The starting design was a nanobody set against a thioesterase from Hyphomicrobiales. Its CDR2 lay along a target strand and the neighbouring helix, while CDR1 and CDR3 reached toward the far end of that helix.

Target sequence: MAETGRIDISEVQVAYRDIDMHGFLHSHAYLAYAEAALLQFWRHRPRVEDEPLFVVRKVECGYHRGLKLDEIARLTVRIDKIGGRSVGFNVLIEVEKELAADVEMTWMAADPESREPAPLPEEIRDWLYQFLP

Starting nanobody: QVQLVESGGGSAQPGGSLRLSCAVSGSNIIDLVVGWFRQAPGKQRELVARILVDVNLKNYADSVKGRFTISRDNGWNTVYLQSNSLKPEDSAVYYCNVEPARVGLGSGYQYWGQGTQVTVSS

Predicted structure:
Amino acid sequence: MAETGRIDISEVQVAYRDIDMHGFLHSHAYLAYAEAALLQFWRHRPRVEDEPLFVVRKVECGYHRGLKLDEIARLTVRIDKIGGRSVGFNVLIEVEKELAADVEMTWMAADPESREPAPLPEEIRDWLYQFLP
Amino acid sequence: QVQLVESGGGSAQPGGSLRLSCAVSGSNIIDLVVGWFRQAPGKQRELVARILVDVNLKNYADSVKGRFTISRDNGWNTVYLQSNSLKPEDSAVYYCNVEPARVGLGSGYQYWGQGTQVTVSS
Repeated sequence: MAETGRIDISEVQVAYRDIDMHGFLHSHAYLAYAEAALLQFWRHRPRVEDEPLFVVRKVECGYHRGLKLDEIARLTVRIDKIGGRSVGFNVLIEVEKELAADVEMTWMAADPESREPAPLPEEIRDWLYQFLP
Repeated sequence: QVQLVESGGGSAQPGGSLRLSCAVSGSNIIDLVVGWFRQAPGKQRELVARILVDVNLKNYADSVKGRFTISRDNGWNTVYLQSNSLKPEDSAVYYCNVEPARVGLGSGYQYWGQGTQVTVSS
């Protein structure tokens, strides 16, 4: 049986440029951090020829705790669902084991030229399977 | 073109520390993902730590988490790997790797350093 339940963890120290006037991380910066974590995760994918574009289809963020300057956020990338043309991610953002936010993000595969939906390449799909819960 | 100069390798006792440096020329590290990889004899090259420099986002292999710290100095265009609590299992040739932070069309370029030996013995 293929092994599942792999997780991808990254960390970022909250930077001054991301802090709002009240001393907390801007709400949209949570999304930026989640996308950065997904980018780093994505770099580990198998190389394929004629790879499709991946376009964000849906983003949903649940906010639970503010983040302050110099706190270290721990970002855990998980896969919720793998479709024929899409991937559903969940990025958990934690500080000192407290959940600060959970970011759900759906990517859709699309042809680079036509921009029409395209199938998720089989090699990438097989690799992503390892990260299902 | 992009060039990488690794330094800071050498010998250490178990529990000791080394600081590896990767000086980058030909590109600003803020546009890069910089990683440290290692390869022990008879083993595959493995990721140790990686940093997306612009946002200072870091990843670590499980085997080094809590012991190693990757960091940047944008002013010197250099990425460091502070390697603490060294174990004999950490002995390997350590390589610096860079690639564009933005994943472009087709395969992105990668550049590798020559490697620096880390040897941990009692």

Residues are numbered sequentially along each chain, not by an antibody scheme. All structures and binding effects described here were predicted computationally, and none was measured.

In CDR2, Leu52 and Leu57 rested on the target helix around Ala36 and Gln40, while Lys58 and Asn59 hydrogen-bonded to the strand. Binder Asp54 and Glu99 formed salt bridges with target Arg17 and Arg43, respectively. Each step made one or more swaps in the parent, the best design up to that point, and was judged against it.

The first step changed binder Asp54 to Leu. The aspartate had held target Arg17 through both its salt bridge and a backbone hydrogen bond. The variant came out far behind in the prediction and was dropped. It could not be placed reliably on the target, which suggested that a greasy side chain was a poor substitute for a carboxylate beside this arginine.

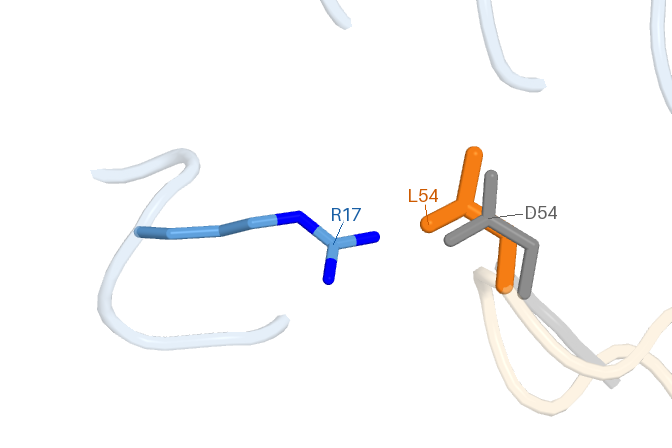
Asp54 to Leu beside target Arg17, with the old side chain gray, the new one orange and the target blue. These views use one predicted model apiece and draw its polar contacts as dashes; only those that persist from model to model count as bonds in the text.

Leu105 to Met altered a CDR3 residue that had no lasting contact with the target. The predicted effect was neutral, and leucine stayed. Methionine found no regular partner either, so the exchange of hydrophobic side chains probably left the interface undisturbed.

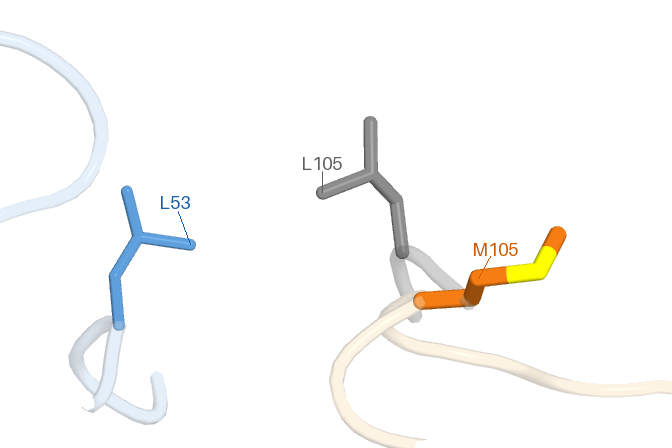
Leu105 to Met, with target Leu53.

In CDR2, Leu52, which lay against target Ala36 and Gln40, was swapped to Ile. A large predicted loss followed, and the parent was retained. No dependable binding arrangement emerged. Isoleucine has the same atoms as leucine but branches closer to the backbone, so shape was a likelier problem than hydrophobicity.

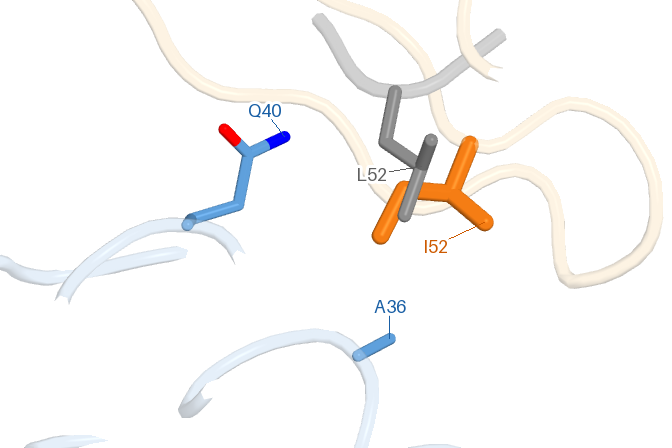
Leu52 to Ile, with target Ala36 and Gln40.

The next step paired Val55 to Asp with Lys58 to Ser, both in CDR2. The valine had grazed target Val12, Arg17 and Ala36, and the lysine's backbone had bonded to that of target Glu11. The calculation strongly disfavored the pair, which was discarded. The model gave no trustworthy contacts. Putting a charge in partly nonpolar surroundings may have been costly, although neither swap was tested alone.

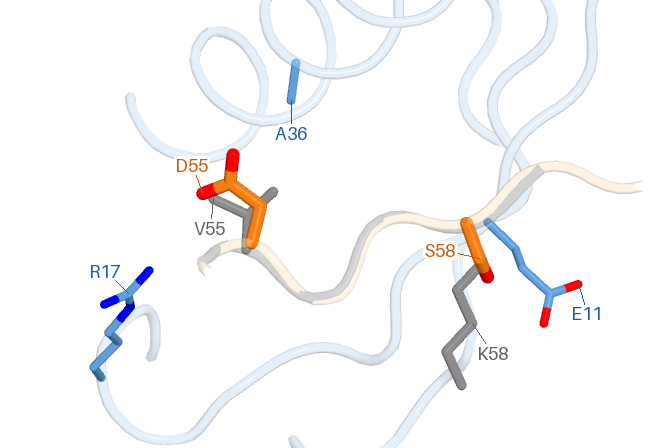
Val55 to Asp and Lys58 to Ser, laid onto the parent's pose, with target Glu11, Arg17 and Ala36.

Val55 to Gln was then combined with Pro100 to Trp in CDR3. The valine had only its light contacts, whereas the proline's backbone accepted a hydrogen bond from target Arg43. The predicted effect was strongly negative, and neither swap was kept. The binder's position became uncertain. Either a polar residue at 55 or the loss of proline's restraint on the loop could have been responsible.

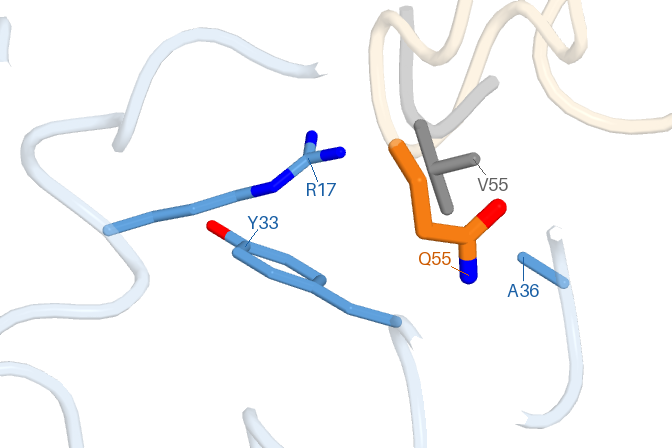
Val55 to Gln, with target Arg17, Tyr33 and Ala36.

Leu52 to Met returned to the binder position over target Ala36 and Gln40. The modelled interaction got stronger, and this variant became the parent. Methionine kept both contacts and also reached target Leu39. Elsewhere, binder Arg50 settled against target Gln40, binder Val55 against target Ala36, and binder Arg102 formed a salt bridge with target Glu35. A flexible, unbranched chain apparently fitted the helix surface in a way that isoleucine could not.

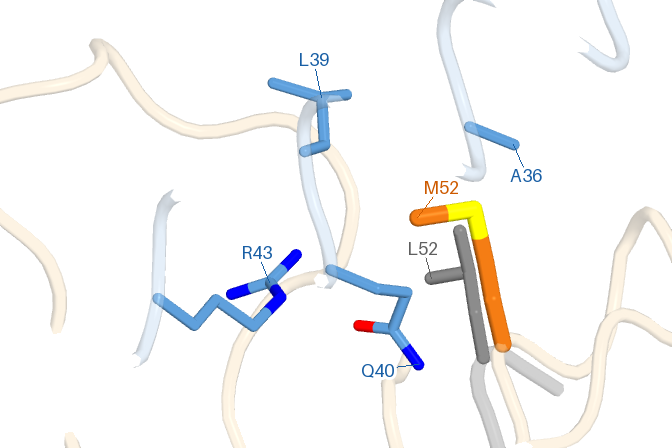
Leu52 to Met, with target Ala36, Leu39, Gln40 and Arg43.

Asn56 to His in CDR2 came together with Glu99 to Tyr in CDR3. The asparagine had brushed target Glu11, Val12 and Gln13, while the glutamate lay against target Arg43 and paired with its charge. This variant fell far behind in the prediction and was set aside. It had no well-defined placement. Removal of the salt bridge was a plausible cause, though the histidine may have contributed.

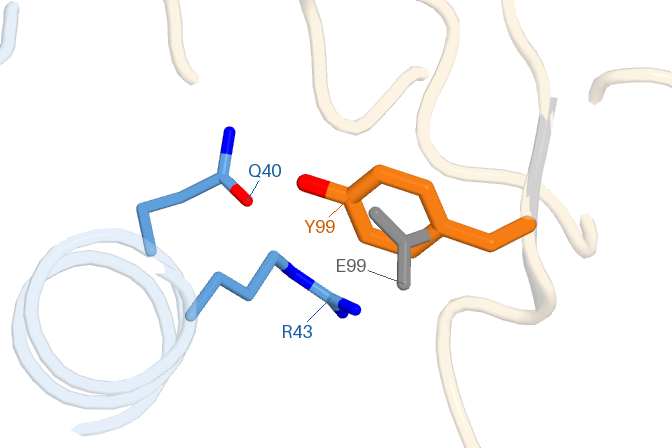
Glu99 to Tyr, laid onto the parent's pose, with target Gln40 and Arg43.

Another pair was Asn56 to Gly, at the same lightly touching CDR2 position, and Gly104 to Arg, where CDR3 had no consistent contact. The result was a predicted gain, and both swaps were carried forward. Gly56 still skimmed target Glu11 and Val12, and Arg104 had no steady partner, so the contacts did not explain the gain. Glycine may have eased the turn in CDR2.

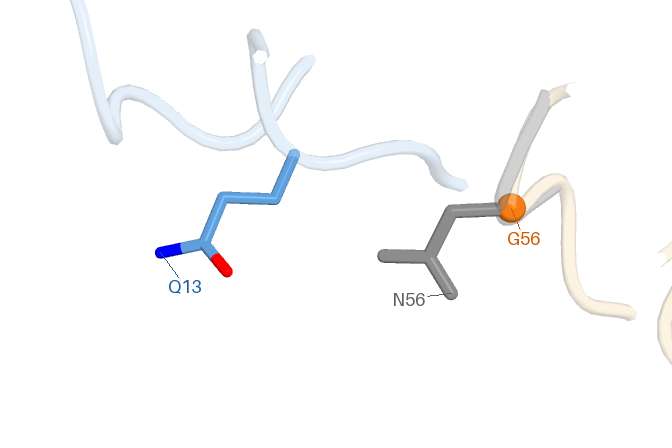
Asn56 to Gly, with target Gln13.

Lys58 to Leu and Glu99 to Ser were tried next, at the binder's backbone link to target Glu11 and its salt bridge to target Arg43. The modelled interaction got much weaker, leaving the parent unchanged. Leu58 preserved the backbone bond, but Ser99 offered Arg43 only a hydrogen bond. Binder Leu57 gained contact with target Val12, and binder Met52 lost target Leu39. As in the tyrosine variant, the missing charge at 99 was the leading suspect, without being isolated.

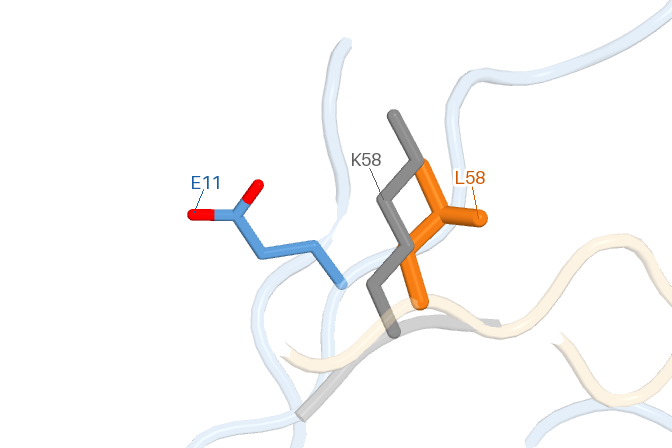
Lys58 to Leu, with target Glu11.

A broader step combined Val55 to Ile, Leu57 to Val, Pro100 to Trp and Ala101 to Tyr. In the parent, Val55 sat against target Tyr33 and Ala36, and Leu57 against target Ser10, Ala36, Ala37 and Gln40. Both CDR3 residues bonded to target Arg43 through their backbones. The predicted loss was large, and all four swaps were dropped. No reliable complex was obtained. Shortening residue 57 or crowding CDR3 with aromatic rings might each have spoiled the fit.

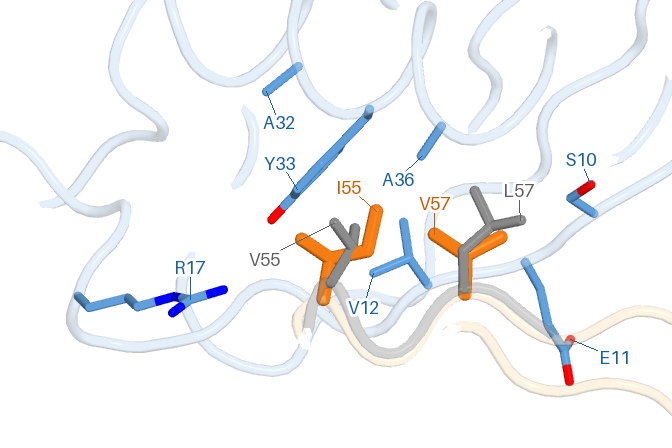
Leu57 to Val and Val55 to Ile, laid onto the parent's pose, with target Ser10, Glu11, Val12, Arg17, Ala32, Tyr33 and Ala36.

Arg50 to Thr replaced a CDR2 residue that hydrogen-bonded to target His44. The calculation disfavored the swap, so arginine remained. Threonine touched and hydrogen-bonded to target Gln40, but binder Val33 and Met52 lost their packing on that residue, and Met52 also left target Leu39. Binder Lys65 came near target Arg74, a like charge. In this parent, the new bond seemingly did not repay the disturbance around it.

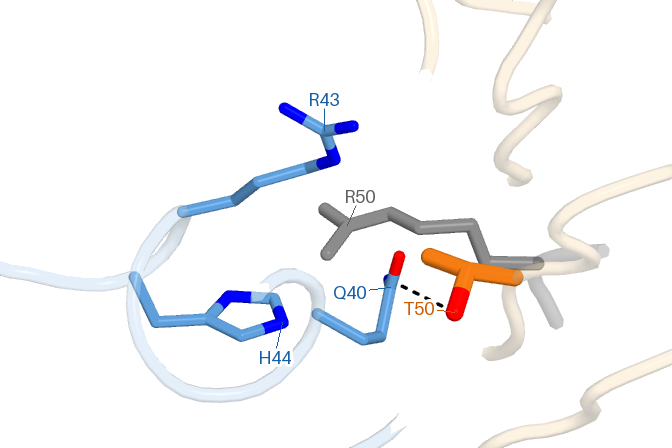
Arg50 to Thr, with target Gln40, Arg43 and His44.

Ser107, a CDR3 residue without a regular target partner, was changed to Asn. The variant came out about level in the prediction and was not adopted. Asparagine only just reached target Arg47, probably too marginal a contact to matter.

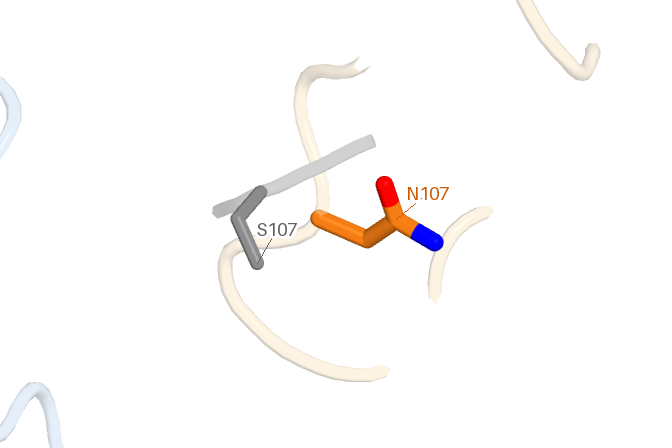
Ser107 to Asn, with no target residue close enough to be drawn.

Asp54 to Asn revisited the binder position facing target Arg17, where this parent showed just a backbone hydrogen bond. The predicted effect was negative, and aspartate was kept. The bond survived, so direct contacts did not account for the difference. Because asparagine is similar in shape but neutral, a lost electrostatic attraction was the likely reason, in keeping with the leucine result.

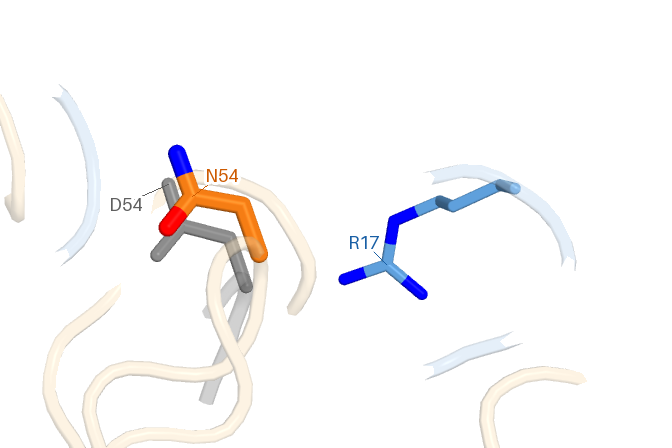
Asp54 to Asn, with target Arg17.

Within CDR3, Arg102 to Trp was paired with Gly106 to Arg. Arg102 by then made only glancing contact with target Glu35, Leu39 and Arg43, and Gly106 had no stable contact. The pair came out ahead in the prediction and became the parent. Trp102 lay across target Glu35, Ala36 and Leu39. Arg106 ran alongside target Arg45 and Arg47, despite their like charges, and bonded to the Arg45 backbone.

The surroundings shifted too. Binder Arg104 gained a salt bridge to target Glu35 and a backbone hydrogen bond to target Trp42, while binder Val55, Leu57 and Glu99 lost some packing and Lys65 approached target Arg74. Fuller engagement of CDR3 probably outweighed these costs, though the credit could not be divided between the swaps.

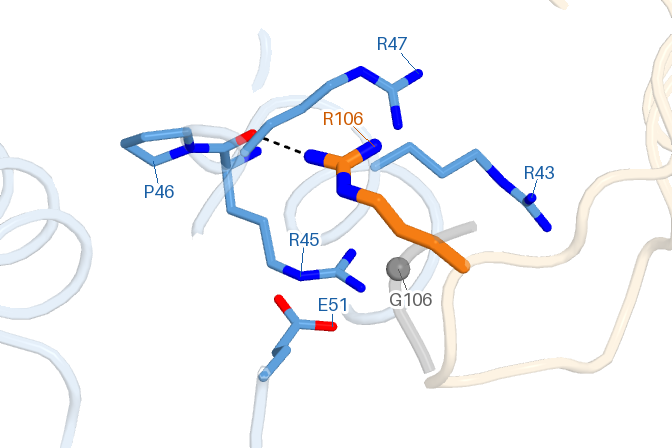
Gly106 to Arg, with target Arg43, Arg45, Pro46, Arg47 and Glu51.

The following step spanned all three loops, with Val33 to Thr, Arg50 to Thr, Ile51 to Ser and Val103 to Thr. Val33 had rested on target Gln40 and Arg43, and Arg50 had touched Gln40 while bonding to target His44. Ile51 had grazed target Gln40, and Val103 target Leu39 and Arg43. The calculation favored the set, and all four swaps were carried forward.

Thr50 now hydrogen-bonded to both target Gln40 and Arg43, Thr33 stayed against Arg43, and Ser51 and Thr103 remained peripheral. Framework Leu47 closed onto target Arg43 and His44, and binder Val55 regained target Ala36. Binder Asn59 gave up some contacts, and Lys65 moved away from target Arg74. Since Thr50 alone had brought a predicted loss, its value appeared to depend on its neighbours or on the remodelled CDR3.

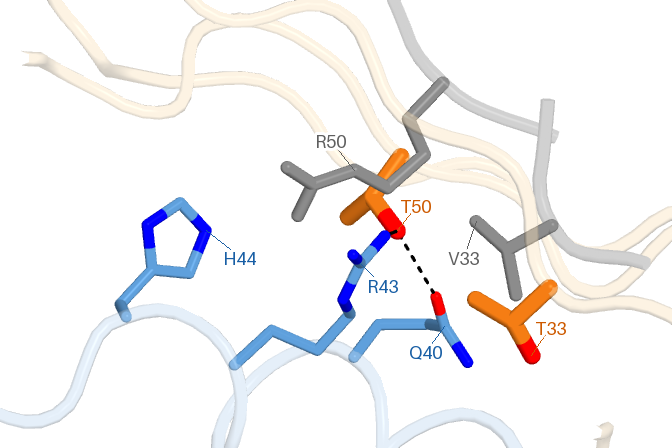
Arg50 to Thr and Val33 to Thr, with target Gln40, Arg43 and His44.

Gly35 to Ser in CDR1 was then tested with Val55 to Asn, Leu57 to Gly and Leu105 to Gly. Gly35 had skimmed target Arg43, Val55 had met target Tyr33 and Ala36, and Leu105 now leaned on target Leu53. Leu57 had nestled among target Ser10, Val12, Ala36, Ala37, Gln40 and Leu75. A large predicted loss left the parent in place. The variant could not be positioned with confidence. Stripping away the well-enclosed Leu57 side chain was the most obvious of several possible causes.

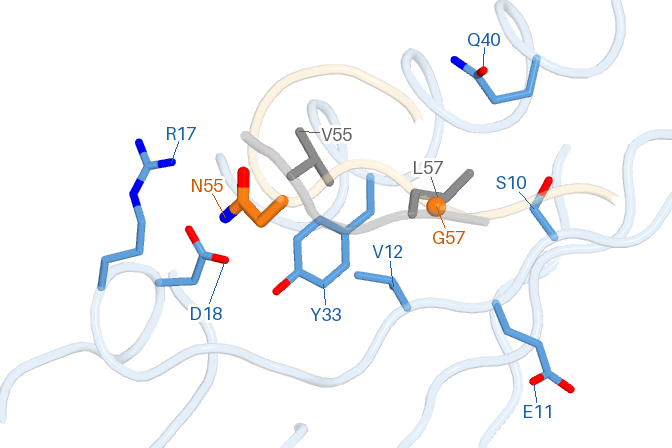
Leu57 to Gly and Val55 to Asn, laid onto the parent's pose, with target residues including Ser10, Val12, Arg17, Tyr33 and Gln40.

Val55 to Leu and Gly56 to Arg changed adjacent CDR2 residues, the first seated on target Tyr33 and Ala36 and the second just touching target Glu11 and Val12. The pair was strongly disfavored by the calculation and was discarded. No credible binding geometry remained to inspect. The turn may have had little room for larger side chains, or may have needed glycine's backbone freedom.

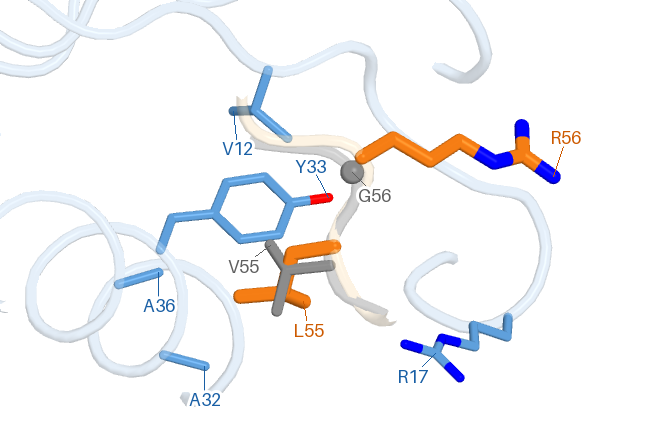
Val55 to Leu and Gly56 to Arg, with target Val12, Arg17, Ala32, Tyr33 and Ala36.

Asp54 to Lys was combined with Arg104 to Trp. These binder residues had formed salt bridges with target Arg17 and Glu35, respectively. Arg104 had also lain against target Leu39, Phe54 and Trp107, with backbone-mediated hydrogen bonds to target Trp42 and Phe54. The modelled interaction became far weaker, and the parent stood. Lys54 scarcely reached target Arg17, and Trp104 rested on target Val56 instead. Binder Trp102 lost target Ala32 and Ala36, and binder Leu105 lost target Leu53. Charge reversal and the dismantled arginine network probably both contributed.

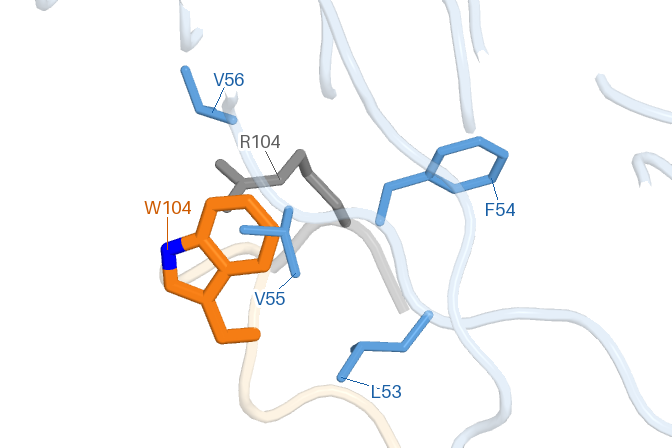
Arg104 to Trp, with the parent laid onto the new pose beside target Leu53, Phe54, Val55 and Val56.

The best design overall was therefore the parent carrying Thr33, Thr50, Ser51, Met52, Gly56, Trp102, Thr103, Arg104 and Arg106. It came out far ahead of the starting nanobody in the prediction, with a confidently modelled interface.

Final nanobody: QVQLVESGGGSAQPGGSLRLSCAVSGSNIIDLTVGWFRQAPGKQRELVATSMVDVGLKNYADSVKGRFTISRDNGWNTVYLQSNSLKPEDSAVYYCNVEPAWTRLRSGYQYWGQGTQVTVSS

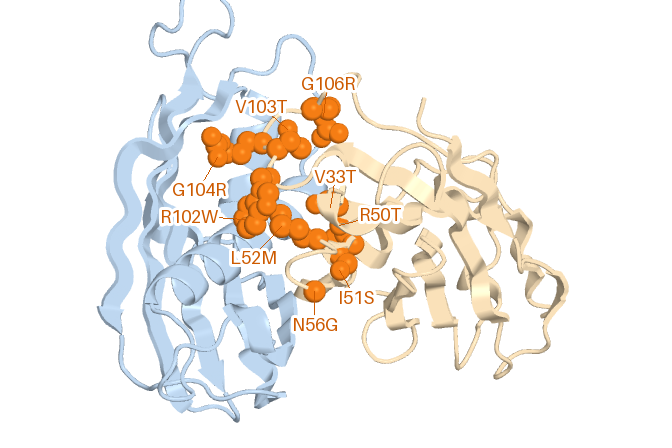
The whole final complex, with the target pale blue, the binder pale orange and the side chains that differ from the start as orange spheres.

Taken together, the predictions favored a hydrophobic CDR2 patch around target Ala36, made of a flexible methionine at 52, a compact valine at 55 and a leucine at 57 reaching between helix and strand. Beside it, the backbone of binder residue 58 and the polar Asn59 held the strand. Acidic residues were preferred at binder positions 54 and 99, opposite target Arg17 and Arg43, with the cleaner evidence at 54. In CDR3, the favored combination placed an aromatic ring at 102 on the helix, an arginine at 104 against target Glu35 and nearby hydrophobic residues, and another at 106 reaching the target Arg45 backbone. A small hydroxyl side chain at 50 was favored only in company with other swaps.

The calculations argued against neutralizing or reversing the charge at binder position 54, and against branching near the backbone at 52. Every variant that replaced Val55, shortened Leu57 or removed Glu99 also fell far behind in the prediction, although always with other swaps present, so these residues appeared best left in place.